Scientist: The binder covers a mostly helical surface of a CID domain-containing protein from Tylenchina, where hydrophobic side chains lie beside polar and charged ones.

The target sequence is: MDSEVMITFNKALLSVTESKAPISKQKIFDITKAAMNAIRYFKHVVLAIEKFLVKCRSEHKLSGLYVMDSILRQAKKQYKHKDVFAPRFAVNLQNTFTNILTCDTNDRLKVVRVINLWQANEIFKDEK

The starting binder, a 92-residue minibinder, is: SKSSAAVNLFSIFVSLMIELLEEILKKLKSGEKFDFEEFDKWLDEYEKEFYKQRPKVSGSSDNERMKKLIKDFAKLFKEVKKEIKEERKDDQ

Co-folded model of the target and the binder:
């Protein structure tokens, strides 16, 4: 995808691997902002994140999940019932978590915390 | 209302918690050091959400696998909480 917003998003996502885990709050914010700016291409944004989670080293799996979580929370806040990100991420949810679960052992509890919060906040509510 | 994504998320949560609880139980029985106070606090939060979500996902007619996961989680959760309580007594 050659669009300016997708180039910006992909560069921001790749930068997760350029620094030590854990990912900084500022980097999460920057990637989330880039994802929102690229909402016209939400299918490509989701695919990029899913591919990142397949390919990244175990030390970055949790960081990728935090990016995904931030995008999901921001999209719900900003678009509510019109959110396109949660329905798109839901398509491959099982496979995505299969890849996240190859994370470092010390990160597993934090993965559970994210899932618990998603359940409490009904991030994947199917109302359509 | 039930949703396919919500049911999948709960199934992932239960399966992951079972694996995590089994690992923690092994650490507890081996005497390995772990921050049990913070973990115990999170377990209380997870139990609340588990029982909140359980009725929402249990209404399907074909959920024998889900019933087993729920039962295994509840049994294992109780065992881990018991072992954490025993470790606190030994520290006194």
């Amino acid at each position: 995808m050659d669009s300016e917003v997708m180039i910006t998003f992909n560069k921001a996502l790749l930068s997760v691997t350029e620094s030590k885990a854990p990912i900084s709050k500022q980097k999460i914010f920057d990637i989330t902002k880039a994802a929102m700016n690229a909402i016209r291409y939400f299918k490509h944004v989701v695919l990029a994140i899913e591919k990142f989670l397949v390919k990244c080293r175990s030390e970055h799996k949790l960081s990728g999940l935090y990016v995904m979580d931030s995008i999901l929370r921001q999209a719900k806040k900003q678009y509510k019932h019109k959110d396109v990100f949660a329905p798109r991420f839901a398509v491959n949810l099982q496979n995505t978590f299969t890849n996240i679960l190859t994370c470092d052992t010390n990160d597993r509890l934090k993965v559970v915390r994210v899932i618990n919060l998603w359940q409490a906040n009904e991030i994947f509510k199917d109302e359509k | 209302s039930k949703s396919s994504a919500a049911v999948n998320l709960f199934s992932i949560f239960v399966s992951l918690m079972i694996e995590l609880l089994e690992e923690i139980l092994k650490k507890l029985k081996s005497g390995e050091k772990f921050d049990f106070e913070e973990f115990d606090k999170w377990l209380d939060e997870y139990e609340k959400e588990f029982y909140k979500q359980r009725p929402k996902v249990s209404g399907s007619s074909d959920n024998e696998r889900m019933k087993k996961l729920i039962k295994d989680f509840a049994k294992l959760f109780k065992e881990v909480k018991k072992e954490i309580k025993e470790e606190r007594k030994d520290d006194q």

How does it sit?

Colleague: All structures and binding outcomes here come from computer prediction, not measurement. The binder's first helix runs along target residues including Phe97, Leu101, Val112 and Ile115, while its second faces Leu109, Arg113, Asn116 and Gln119. Each mutant is compared with the reference, the best design so far.

Scientist: Take M17V, L20V and E23D, in the first helix. Met17 packs against target Val112, Leu20 against Leu109, and Glu23 forms a salt bridge with Arg108. Where does this mutant stand?

Colleague: Behind the reference in predicted binding. The Val112 contact and salt bridge survive, while binder Val20 moves to target Arg108 and Val112. The pose shifts, and binder Leu9 loses target Leu93 and Ile115. The shorter side chains may seat the helix differently.

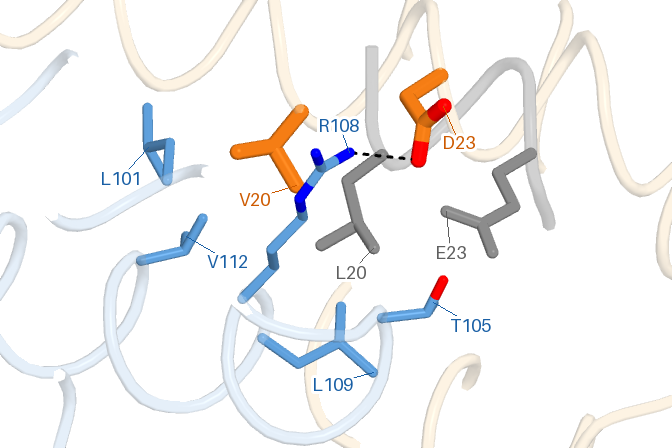
L20V and E23D near target Arg108, Leu109 and Val112, with old side chains gray, new ones orange and target residues blue. These views use one predicted model apiece and draw its polar contacts as dashes; a bond that most other predictions lack is treated as absent in the text.

Scientist: In the second helix, Gln53 touches target Gln119 and hydrogen-bonds to its backbone. Is Q53E predicted to bind less well?

Colleague: Yes, much weaker binding is predicted, with no reliable pose. Glutamate lacks glutamine's hydrogen-bond donor, which may matter in this particular design.

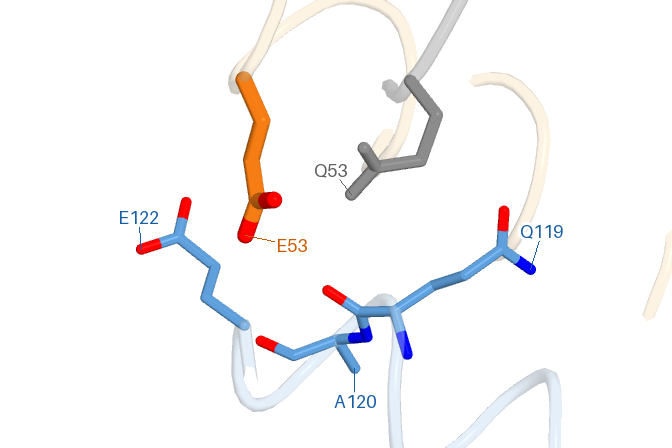
Q53E laid onto the reference pose near target Gln119, Ala120 and Glu122.

Scientist: Binder Ile12 rests on target Gln94 and Phe97, and binder Glu19 grazes Arg108. With I12M and E19Q, is the predicted binding better or worse?

Colleague: Far worse, the prediction says, and the binder finds no convincing placement. Altered packing or the lost charge could be responsible.

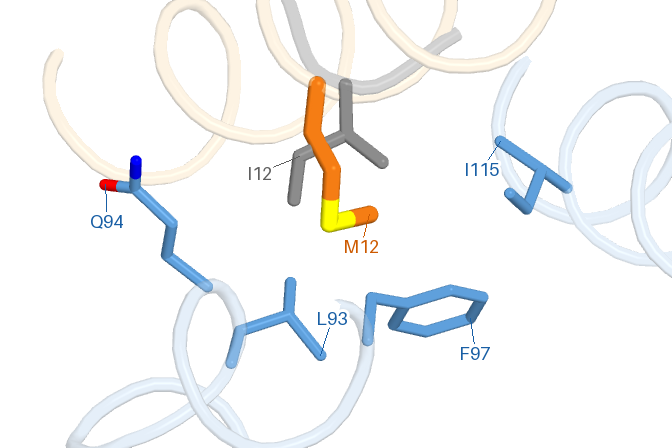
I12M beside target Leu93, Gln94, Phe97 and Ile115.

Scientist: How do I12V and S15F alter the interaction? They shorten that same isoleucine and enlarge binder Ser15, which has no steady target contact.

Colleague: The predicted interaction is greatly diminished. Without a trustworthy pose, I can't assign that to either replacement.

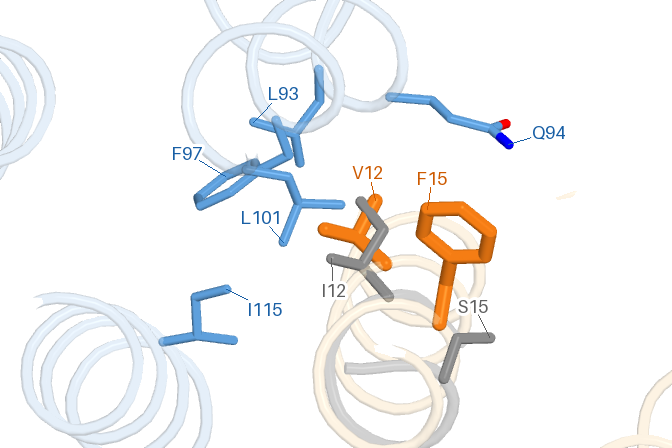
I12V and S15F near target Gln94, Phe97 and Leu101.

Scientist: Lys52, in the binder's second helix, only brushes target Ala120. Where does K52F stand?

Colleague: Far behind in predicted binding, with no settled pose. So marginal a contact doesn't explain the drop.

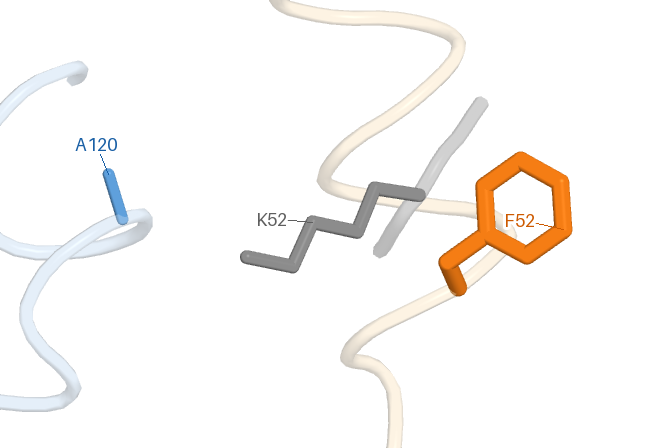
K52F laid onto the reference pose beside target Ala120.

Scientist: Is I12V alone, trimming the side chain against target Gln94 and Phe97, expected to weaken binding?

Colleague: Yes, far weaker binding is expected, again without a dependable pose. Valine is just one carbon smaller, so this starting interface may have little margin.

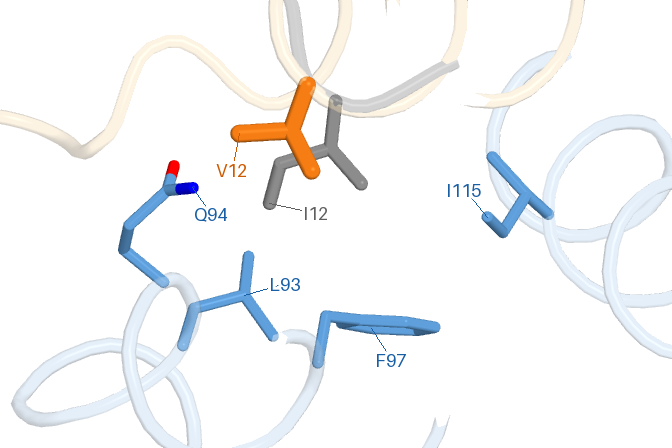
I12V laid onto the reference pose near target Leu93, Gln94 and Phe97.

Scientist: Binder Leu20 and Trp42 both contact target Leu109, and Trp42 also meets Arg113. Is the modelled binding better or worse with L20V and W42F?

Colleague: Much worse, as modelled, and the placement is uncertain. Shrinking both may leave target Leu109 poorly covered.

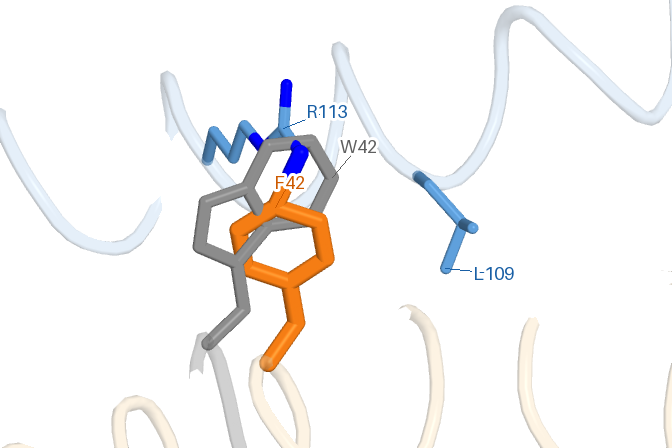
W42F beside target Leu109 and Arg113.

Scientist: Now combine W42F, Y46Q and Q53E. Binder Trp42 lies on target Leu109 and Arg113, Tyr46 on those plus Val112 and Asn116, and Gln53 bonds to the Gln119 backbone. How does the interaction change?

Colleague: It is predicted to be enhanced, and this mutant becomes the reference. Binder Phe42 keeps the tryptophan's partners and adds target Val112. Gln46 touches Val112 and hydrogen-bonds to target Asn116, while Glu53 has no steady contact. Smaller side chains may let the second helix settle better. Q53E fared badly alone, so context matters, and no single replacement earns the credit.

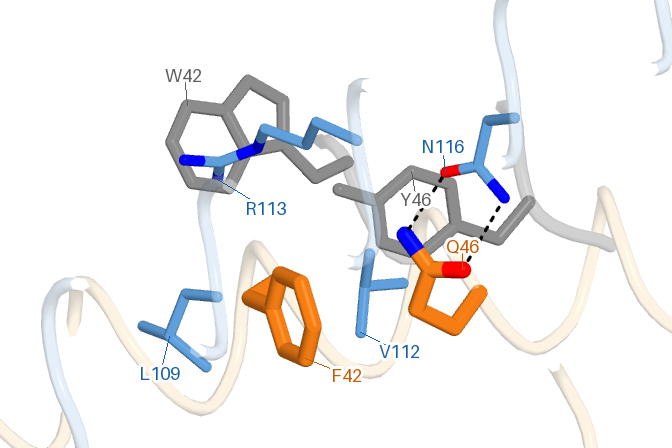
Y46Q and W42F against target Leu109, Val112, Arg113 and Asn116.

Scientist: Binder Ala5 contacts target Phe124, Ile24 skims Thr105, and Glu49 rests against Asn116. Where do A5M, I24L and E49A put us?

Colleague: Level in predicted binding, so the reference stays. Binder Met5 adds target Ala90 and Asp126, but Leu24 loses steady contact and Ala49 hardly reaches Asn116. Gains and losses may cancel.

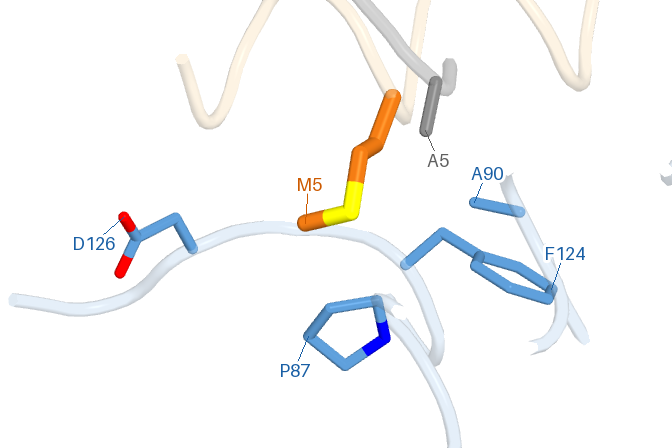
A5M near target Ala90, Phe124 and Asp126.

Scientist: Is the mutant with S15F and E49I predicted to bind less well? Binder Ser15 has no steady partner, and Glu49 lies against target Asn116.

Colleague: No, better binding is predicted, and both are carried forward. Binder Phe15 packs against target Leu101, and Ile49 keeps the Asn116 contact. Nearby, binder Leu16 trades target Val111 and Val112 for Phe97. Burying more hydrophobic surface plausibly helps, though either replacement could be responsible.

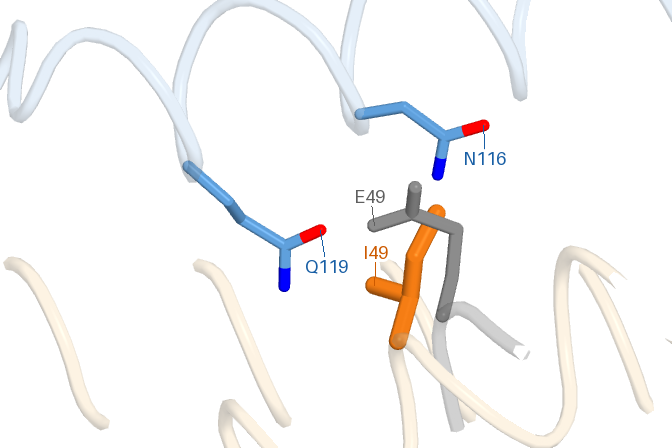
E49I near target Asn116 and Gln119.

Scientist: Binder Phe13 now touches target Val112, Ile115 and Gln119, with Ile49 on Asn116. With F13L and I49A, does predicted binding come out better or worse?

Colleague: Worse, by prediction. Binder Leu13 loses target Gln119, and Ala49 scarcely meets Asn116. The smaller side chains probably fill this surface less well.

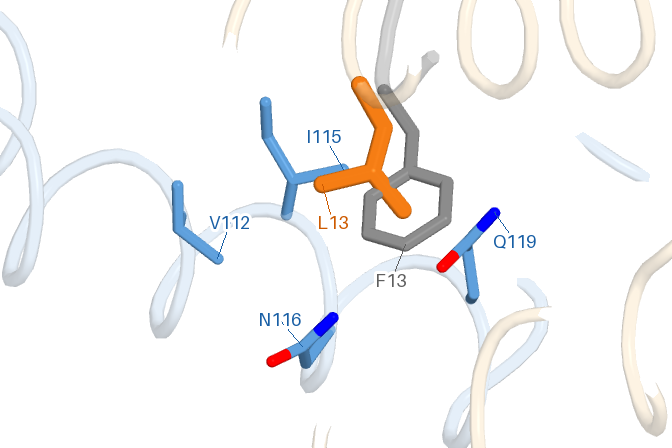
F13L beside target Val112, Ile115 and Gln119.

Scientist: What do F10R, E45D and E53M do to the interaction? Binder Phe10 grazes target Gln119, Glu45 pairs with Arg113, and Glu53 contacts Gln119 in this reference.

Colleague: They diminish it in the prediction. Binder Arg10 gains a salt bridge to target Asp126, and Asp45 keeps the one to Arg113. However, Met53 leaves Gln119, and binder Glu23 loses its bridge to target Arg108. Those losses may outweigh the new pairing.

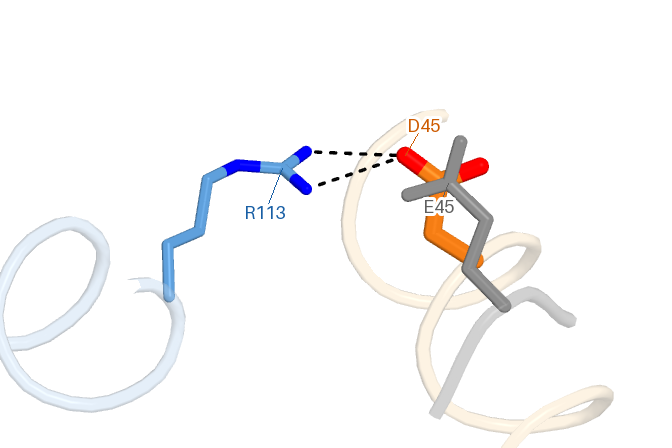
E45D beside target Arg113.

Scientist: F10L and E45Y also replace the ring grazing target Gln119 and the acid paired with Arg113. Where does that mutant stand?

Colleague: Behind the reference in predicted binding. Binder Leu10 still only grazes Gln119, while Tyr45 gives up the salt bridge and just brushes target Asn116. The missing charge pair may contribute, though the previous mutant kept it and also fell behind.

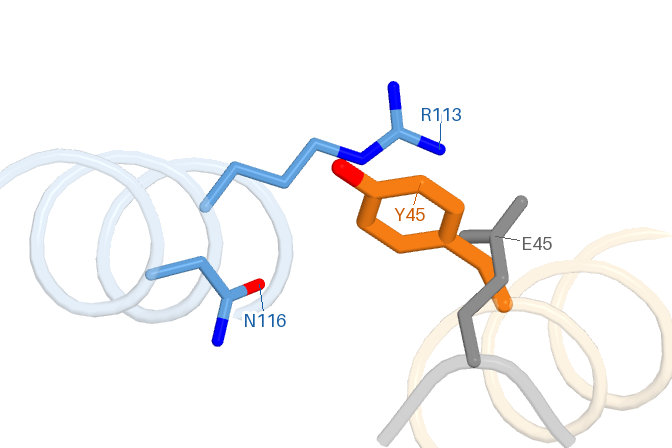
E45Y near target Arg113 and Asn116.

Scientist: Binder Leu16 sits against target Phe97, Leu101 and Ile115. Is L16A expected to bind less well?

Colleague: No, binding is expected to improve, making this the reference. Ala16 retains only target Leu101, but binder Glu19 gains a salt bridge and a backbone hydrogen bond with target Arg108, as Glu23 loses its bridge. Binder Ile24 also settles onto target Thr105. I infer that removing bulk lets the first helix seat more favorably.

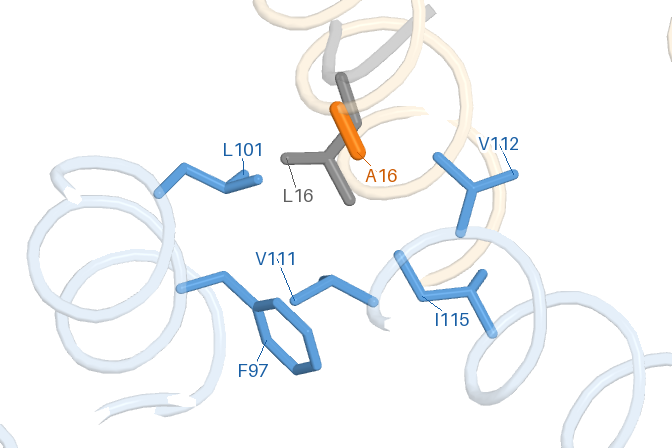
L16A among target Phe97, Leu101, Val112 and Ile115.

Scientist: Is the computed binding better or worse with F13Y and E53Q? Binder Phe13 contacts target Ile115 and Gln119, and Glu53 contacts Gln119.

Colleague: Worse, as computed. Binder Tyr13 adds target Val112 and Gln53 hydrogen-bonds to Gln119, yet binder Glu19 loses its salt bridge to target Arg108. That loss, or a hydroxyl near hydrophobic surface, might offset the added contacts.

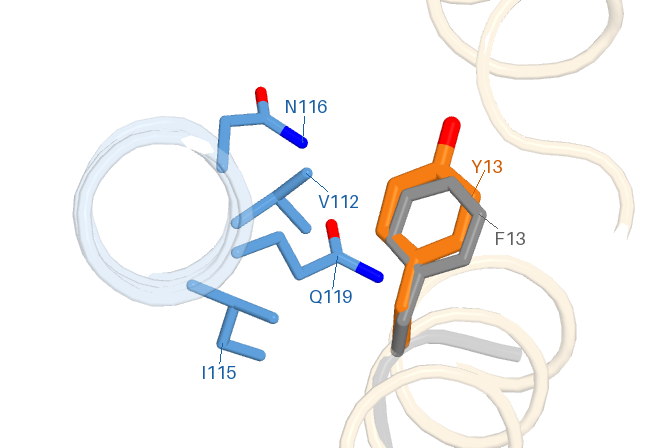
F13Y near target Val112, Ile115 and Gln119.

Scientist: Lys27, in the binder's first helix, leans on target Thr105. How does K27D alter the interaction?

Colleague: It leaves the predicted interaction about unaltered, and Lys27 stays. Asp27 hardly reaches Thr105, suggesting that this contact contributes little.

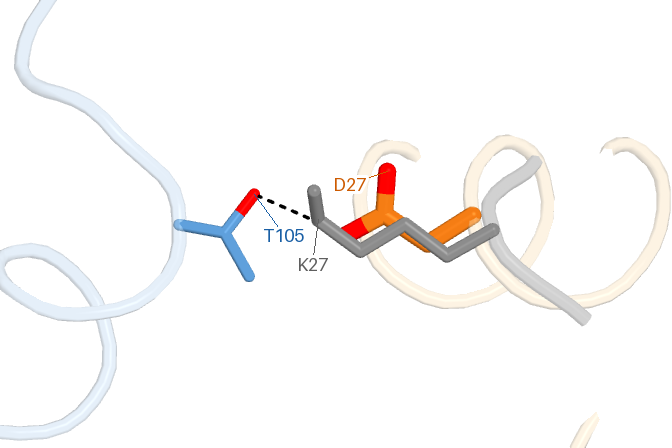
K27D beside target Thr105.

Scientist: Where does I12V stand against this reference, in which Ile12 meets target Leu93, Gln94 and Phe97?

Colleague: Level in predicted binding, so it isn't adopted. Binder Val12 keeps those partners and adds target Ile115. The same replacement was very costly in the starting design, so the revised interface seems more forgiving.

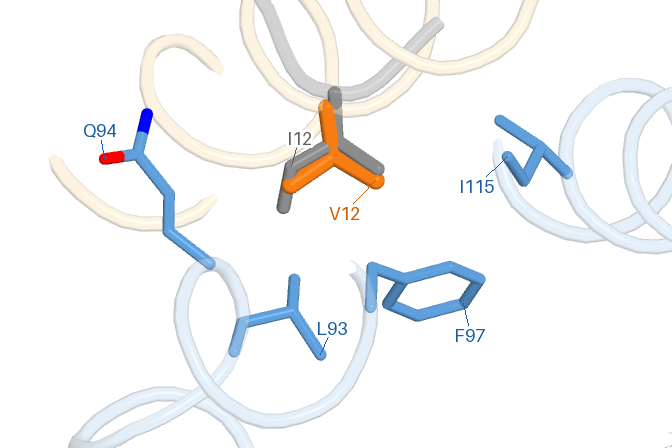
I12V among target Leu93, Gln94, Phe97 and Ile115.

Scientist: Are A6Q, N8I and I12V together predicted to weaken binding? Binder Ala6 has no steady contact, Asn8 skims target Ala90, Leu93 and Gln94, and Ile12 packs as before.

Colleague: No, comparable binding is predicted, and the reference holds. Binder Gln6 brushes target Phe124 and Lys125, Ile8 rests against Leu93, and Val12 again adds Ile115. Binder Ile24 and Lys27 lose target Thr105, so gains at one end of the helix may be offset at the other.

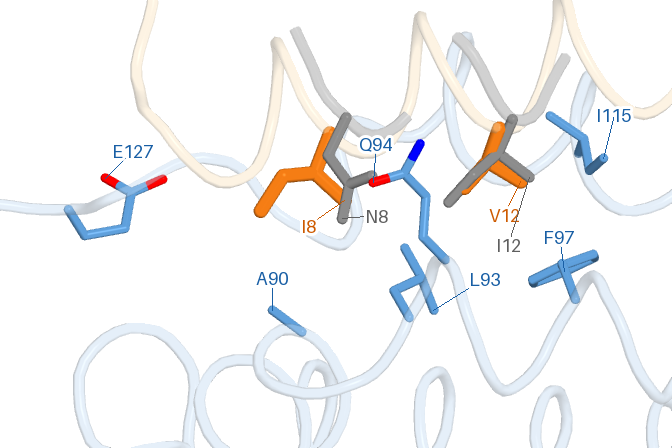
I12V and N8I near target Ala90, Leu93, Gln94 and Phe97.

Scientist: Which design is best overall?

Colleague: The one carrying S15F, L16A, W42F, Y46Q, E49I and Q53E. It is predicted to bind far better than the start, with a confidently modelled interface.

Its sequence is: SKSSAAVNLFSIFVFAMIELLEEILKKLKSGEKFDFEEFDKFLDEQEKIFYKERPKVSGSSDNERMKKLIKDFAKLFKEVKKEIKEERKDDQ

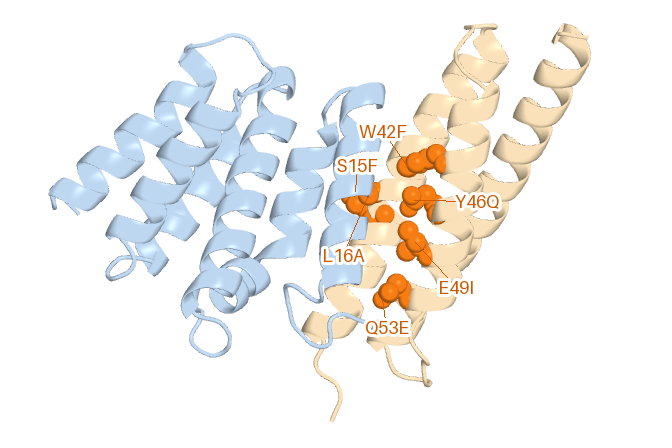
The final complex, with the target pale blue, the binder pale orange and side chains that differ from the start as orange spheres.

Scientist: What does this target want from a binder?

Colleague: The predictions favor hydrophobic side chains along the first helix: binder Leu9 and Phe13 against target Ile115 and Gln119, isoleucine or, in the improved design, valine at 12 against Phe97, and Phe15 against Leu101. Beside these they favor a small alanine at 16. Binder Met17 and Leu20 cover target Val112 and Leu109, while acidic Glu19 pairs with target Arg108.

On the second helix, they favor binder Phe42 across target Leu109, Val112 and Arg113, polar Gln46 and hydrophobic Ile49 at Asn116, and Glu53 by Gln119. Keeping an acid at 45, facing target Arg113, also looks prudent. Most of these preferences rest on replacements made in groups.

They argue against restoring leucine at binder position 16 and against phenylalanine at 52, tried only in the starting design. Less directly, they discourage shortening Leu20 or swapping Phe13 for leucine or tyrosine. Extra contacts near the binder's N-terminus bring no net predicted gain in the combinations tried.